Reading a minibinder's interface with an anti-sigma factor antagonist

The target was an anti-sigma factor antagonist from Eubacteriales. Its site was a mostly helical surface with a hydrophobic center and polar edges.

Target sequence: MAVAYTTHNRMLTVALSGDIDHHRVKGLVQDLEREIDEVLPRQLIVDCAGITFMDSSGIAVLLRLWQRMEELAGTIQVTGLPDQPARVLRAAGLQRLIPLT

Starting binder, 67 residues: SKDVLRVIAVIVKHAPELRDLIKDNIISAKRHFNFTEEEKEILDQAIEVIRNGGPPEEVEELLRQAL

Folding the sequences together gives this model.
Amino acid sequence: MAVAYTTHNRMLTVALSGDIDHHRVKGLVQDLEREIDEVLPRQLIVDCAGITFMDSSGIAVLLRLWQRMEELAGTIQVTGLPDQPARVLRAAGLQRLIPLT
Amino acid sequence: SKDVLRVIAVIVKHAPELRDLIKDNIISAKRHFNFTEEEKEILDQAIEVIRNGGPPEEVEELLRQAL
Repeated sequence: MAVAYTTHNRMLTVALSGDIDHHRVKGLVQDLEREIDEVLPRQLIVDCAGITFMDSSGIAVLLRLWQRMEELAGTIQVTGLPDQPARVLRAAGLQRLIPLT
Repeated sequence: SKDVLRVIAVIVKHAPELRDLIKDNIISAKRHFNFTEEEKEILDQAIEVIRNGGPPEEVEELLRQAL
């Protein structure tokens, strides 16, 4: 699993690739929160095009990012979502909180 | 809103070992949304169950009561 950050003005893009699972989620959340706190973005874009597998821990990651962006009075969206991760997130109802392209 | 509690309940059901993350999500939701006093008491109970190492099934039930 890999994470790449790109910042442009007040927009932070986070590219996620590989498998998101229970063993990686705590470290992933800590890393993402650290970067958000460094950038203080108005807009967070989570690019999921590189994700190959997601279990239910992915729901927890994205919910935490949504809550952090609510705390910053900013916005979040998810882009490039492959079919398997999209099914996991939609089954949890996450699309009601976060735009899932 | 109540959608956040529904998503947290899914996390509790399918990833109960993420206890600290679940607790932080409940605390954040309670802080950011206008819950009734009854709902806040239920959420406080859920937080305490997690802090005391209690069963995730009890947390899930409490979240359903707040819905």

On the binder's first helix, V4, V7, V10 and I11 covered target I59, A60, L63, W66 and A92. The following loop reached target H22, V25 and S57, and the second helix ran past target Q67 and E71. Below, residues belong to the binder unless labeled as the target's. All structures and binding effects here were computed, and none was measured.

In step 1, due to L18D, N25S and I27E, the predicted interaction was undermined. L18 had rested on target V25 and S57, and N25 on target L63 and Q67, while I27 had no stable partner. The variant could not be placed reliably, and no single mutation could be blamed.

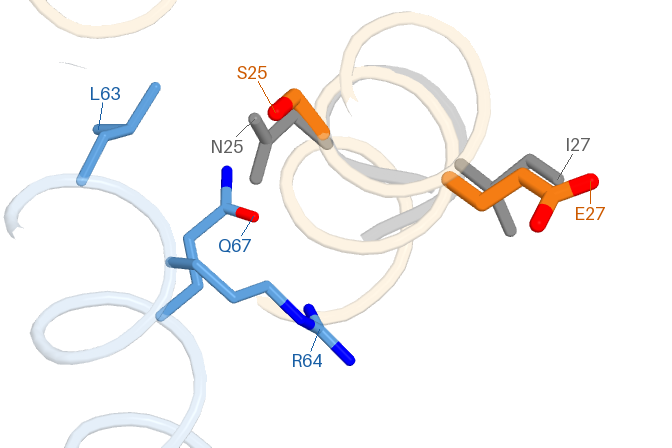
N25S and I27E overlaid on the earlier pose near target L63, R64 and Q67, with old side chains gray, new ones orange and target residues blue. In every panel, a dashed line is a polar contact in that particular model; the text goes by what most predictions agree on, which may be fewer bonds.

Step 2 tried I11M, L21T and H32K, and the computed call was far worse. The original residues had touched the target's hydrophobic center, its V29 and its E71, respectively. With no trustworthy pose, their contributions stayed entangled.

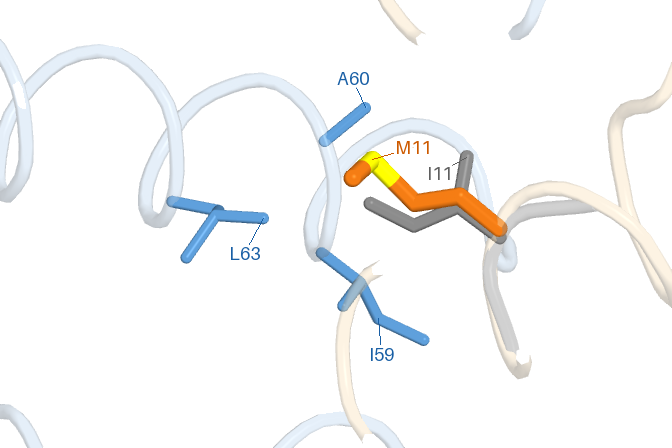
I11M overlaid on the earlier pose beside target I59, A60 and L63.

In step 3, I8F was predicted to reduce affinity sharply compared with the best design so far, still the starting one. I8 had only grazed target L63 and Q67. The variant's placement was uncertain, but perhaps there was no room for a ring.

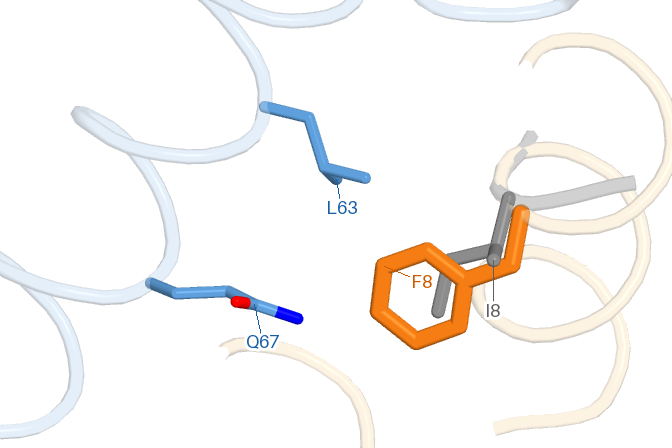
I8F overlaid on the earlier pose beside target L63 and Q67.

Step 4, V10R, I11E and R31K, left predicted affinity greatly diminished. V10 had lain against target A92 and I11 against target I59, A60 and L63, while R31 had no lasting contact. No dependable pose emerged, though burying charges on that nonpolar surface was a plausible cost.

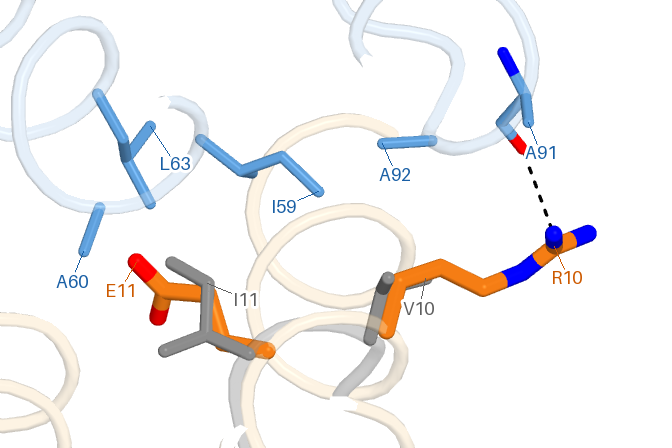
I11E and V10R with target I59, A60, L63, A91 and A92.

With L18F, N25R and H32R in step 5, the modeled association seemed to deteriorate badly. All three enlarged residues that already touched the target, which suggested crowding, but there was no reliable structure to confirm it.

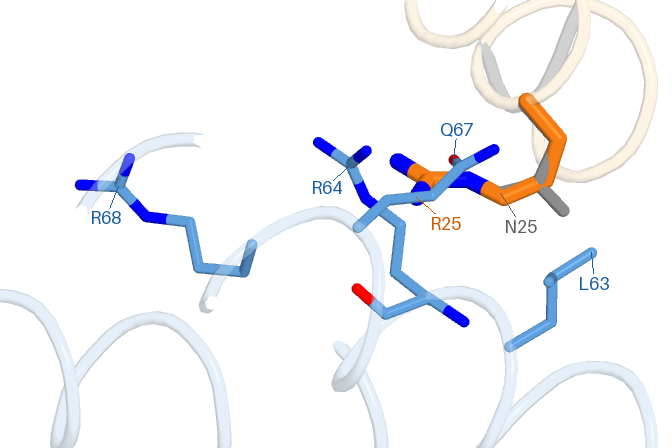
N25R overlaid on the earlier pose near target L63, R64, Q67 and R68.

In step 6, L18W alone severely undermined the predicted interaction. The pose became uncertain, and the large indole ring may not have fitted where leucine met target V25 and S57.

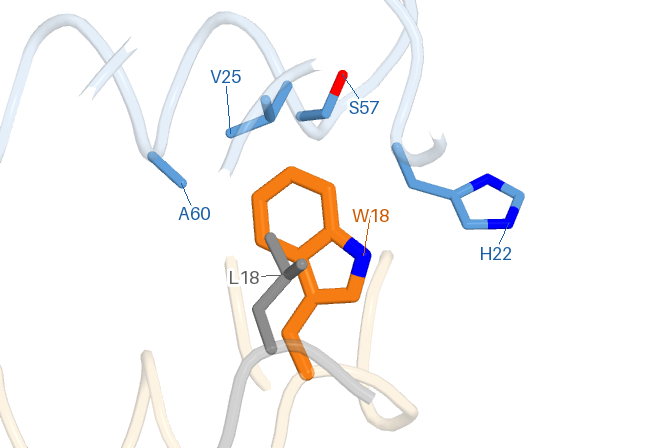
L18W with target H22, V25, S57 and A60.

For K23E, E41A and L62Y in step 7, the computed call was better, and all three were carried forward. None touched the target consistently, before or after. Elsewhere, S28 gained packing against target Q67 and H32 a hydrogen bond to target E70, while D3 lost target L97. The benefit was presumably indirect, and the contacts did not reveal its source.

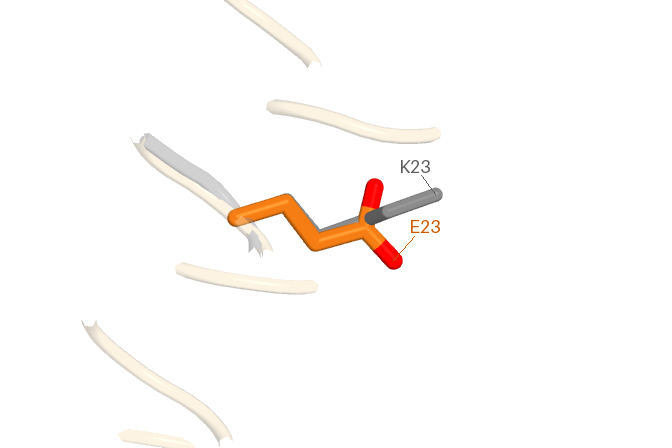
K23E, with no target residue close enough to be drawn.

In step 8, H14T was predicted to reduce affinity relative to the new best design so far. Threonine kept the backbone hydrogen bond to target S56 and added another bond to that serine, so the contacts did not explain the loss.

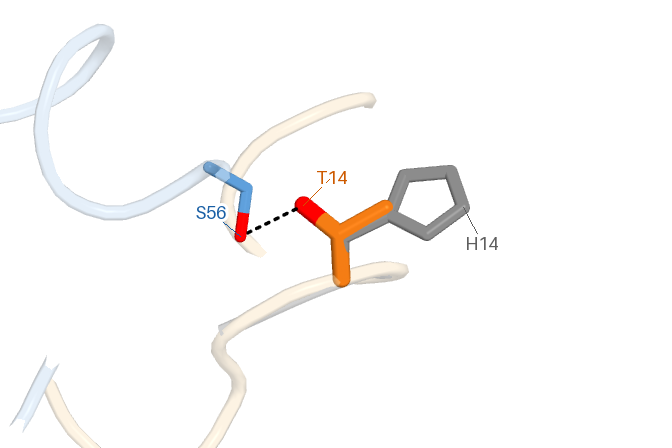
H14T beside target S56.

Step 9, F33R, improved predicted affinity and was kept. Arginine still lay against target W66 and added a salt bridge to target E70, which H32 released. N25 also gained a hydrogen bond to target Q67, and L21 reached target A60. Arginine probably suited this edge because its long side chain can cover a ring while delivering positive charge to a neighboring acid.

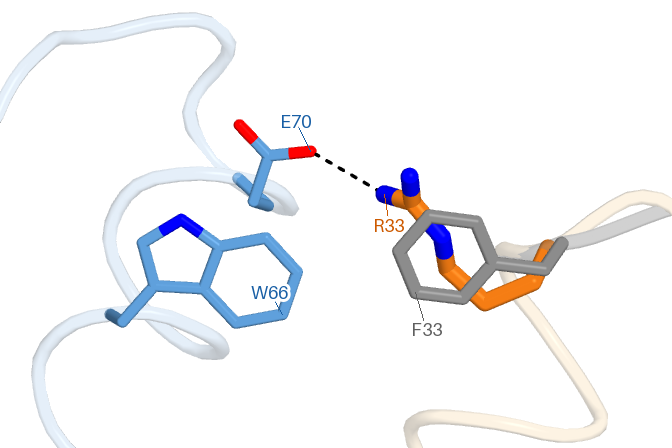
F33R with target W66 and E70.

With A29N in step 10, the modeled association seemed to deteriorate greatly. Asparagine made a hydrogen bond to target Q67 in place of alanine's backbone bond, but N25 lost its hydrogen bonds to that glutamine, and H32 left target E71. The larger residue apparently disrupted an existing polar network.

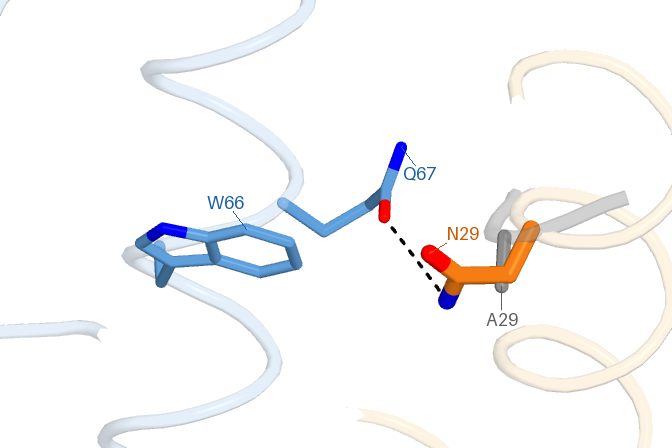
A29N with target W66 and Q67.

In step 11, E17R left the predicted interaction essentially undisturbed and was not adopted. Glutamate had packed against and hydrogen-bonded to target H22, whereas arginine found no regular partner. That peripheral contact probably contributed little.

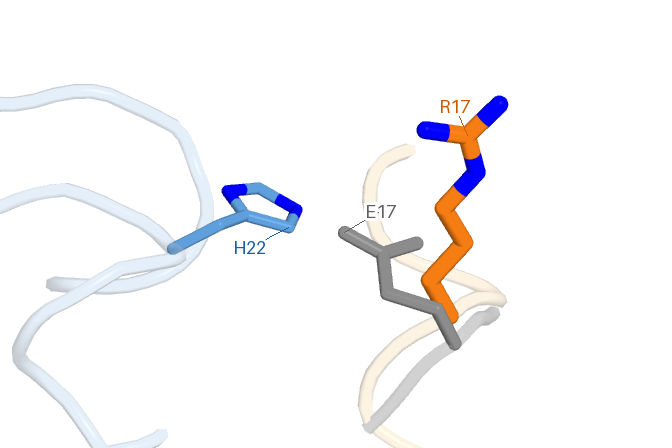
E17R near target H22.

Step 12 combined V4L, E17D and N25Q, and the computed call was worse. L4 added target L63, D17 retained target H22, and Q25 bonded to the backbone of target A60. However, S28 and A29 lost their hydrogen bonds to target Q67, which may have outweighed the gains.

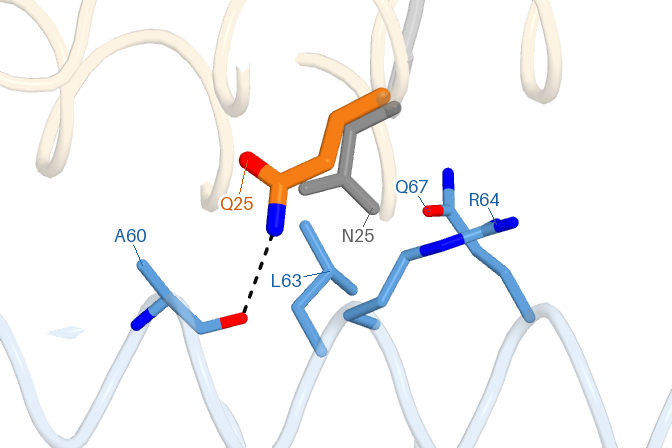
N25Q with target A60, L63, R64 and Q67.

In step 13, A15M, E17L and L18S were predicted to reduce affinity steeply. M15 lost target H22, L17 touched it without the former hydrogen bond, and S18 only brushed the surface that leucine had covered. H14 also lost its backbone bond to target S56. The loop seemed to loosen, though no one mutation was isolated.

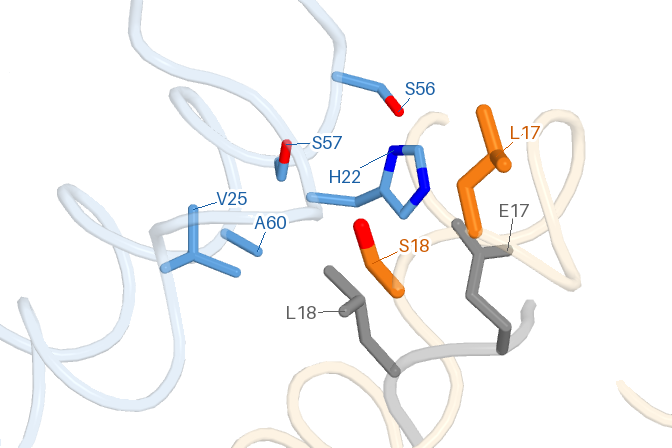
L18S and E17L with target H22, V25, S56, S57 and A60.

Step 14, I11Y, left predicted affinity diminished. Tyrosine still covered target I59, A60 and L63, but L21 lost target A60 and S28 lost target Q67. The ring may have nudged the second helix away.

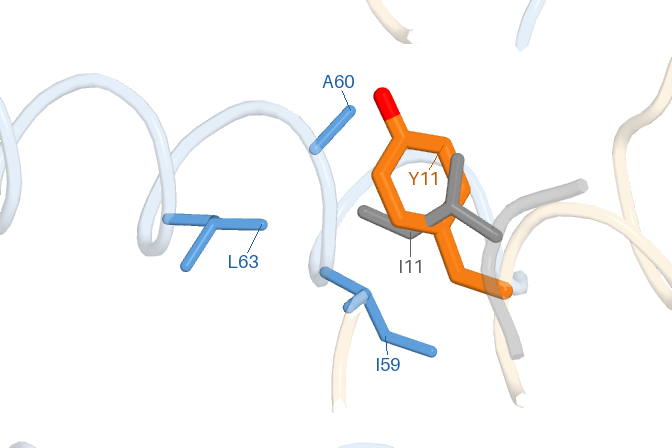
I11Y with target I59, A60 and L63.

With V4F in step 15, the modeled association seemed to deteriorate severely. Valine had sat against target W66, and the variant had no convincing pose. Aromatic rings can stack favorably, but this position probably lacked the space.

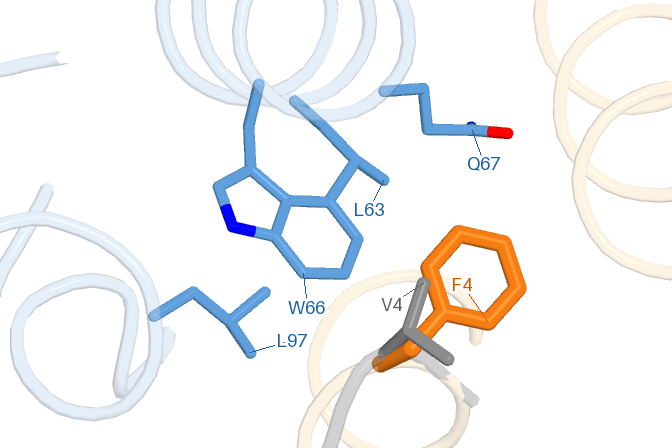
V4F with target L63, W66, Q67 and L97.

In step 16, due to V7I, H32W and R33M, the predicted interaction weakened. I7 added target L97 and W32 hydrogen-bonded to target E71. M33 kept target W66 but gave up the salt bridge, and N25, S28 and A29 each lost hydrogen bonding to target Q67. Either kind of polar loss could have mattered.

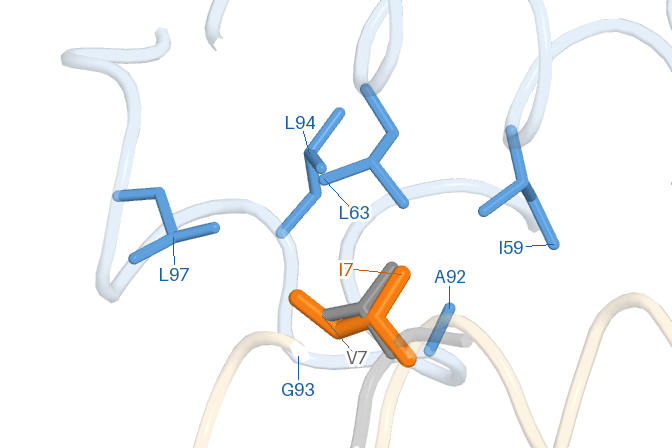
V7I with target I59, L63, A92, L94 and L97.

For V10E in step 17, the computed call was worse. Glutamate still touched target A92, while L21 shifted from target A60 to target V25. Alanine offers a carboxylate nothing in return for lost water, a likely reason for the decline.

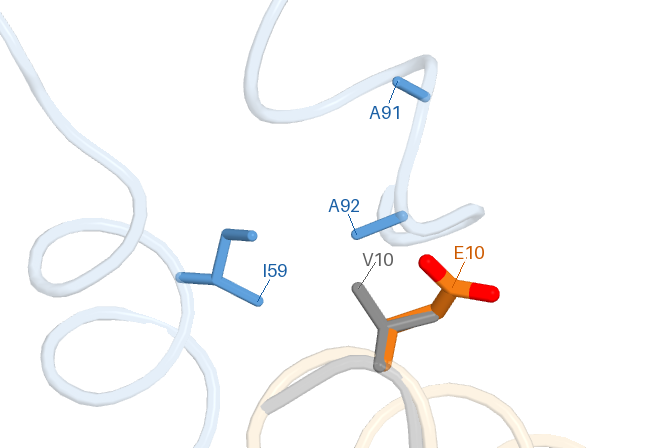
V10E with target I59, A91 and A92.

In step 18, R33Y was predicted to reduce affinity greatly. Tyrosine stayed on target W66, but the salt bridge to target E70 vanished, and L21 lost target A60. Together with the phenylalanine and methionine variants, this suggested that arginine's advantage lay in its charge.

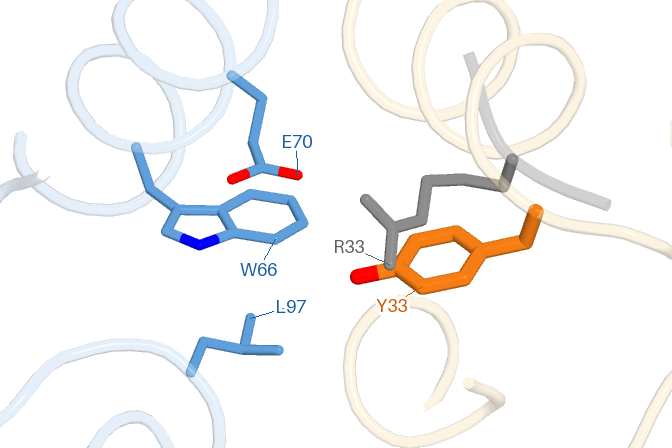
R33Y with target W66, E70 and L97.

Step 19, L18D, improved predicted affinity over the best design so far and was kept. Aspartate gave up packing on target H22 and V25 and hydrogen-bonded to target S57. L21 spread onto target V25 and V61, and A15 met target S56 as H14 lost its backbone bond there. A short hydrogen-bond acceptor apparently suited the serine, with L21 taking over the nonpolar surface. The same mutation had been part of the losing set in step 1, with different companions and an earlier background, so a group's outcome need not hold for each member.

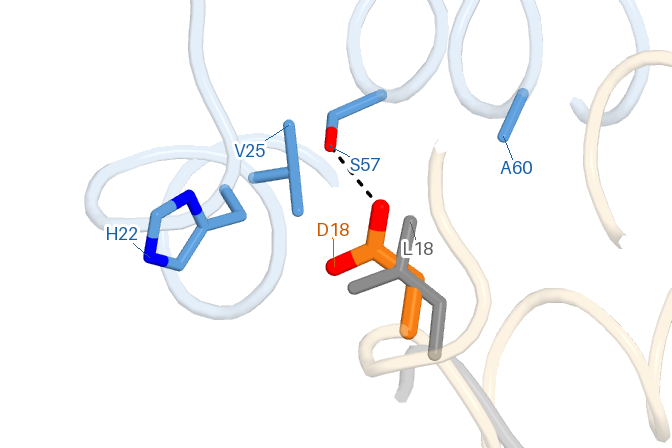
L18D with target H22, V25, S57 and A60.

The best design overall carried L18D, K23E, F33R, E41A and L62Y. It had a confidently modeled interface and was predicted to bind far better than the start.

Final sequence: SKDVLRVIAVIVKHAPEDRDLIEDNIISAKRHRNFTEEEKAILDQAIEVIRNGGPPEEVEEYLRQAL

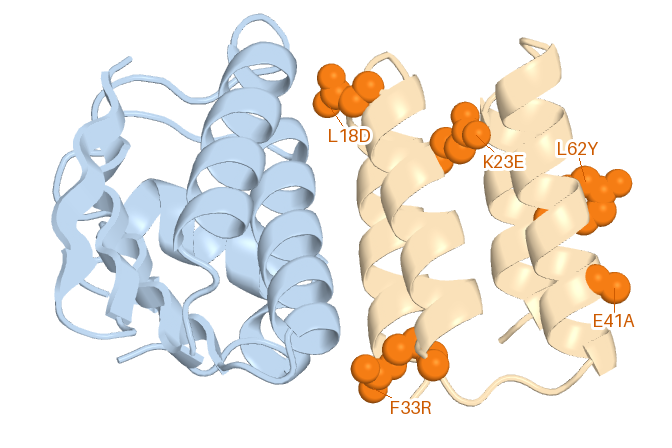
The final complex, with the target pale blue, the binder pale orange and side chains that differ from the start as orange spheres.

Against this target, the predictions favored compact aliphatic residues at binder positions 4, 7, 8, 10 and 11, covering the surface around target I59, L63, W66 and A92, with L21 extending the cover to target V25, V29 and V61. At the edges they favored matched polar partners: aspartate at 18 for target S57, arginine at 33 for target W66 and E70, and the small residues N25, S28 and A29 around target Q67. Position 17 tolerated a charge reversal.

The predictions disfavored aromatic bulk at 4, 8, 11 and 18, an acid at 10, asparagine at 29 and loss of the positive charge at 33. Variants that gained contacts while giving up hydrogen bonds to target Q67 were consistently predicted to bind less well.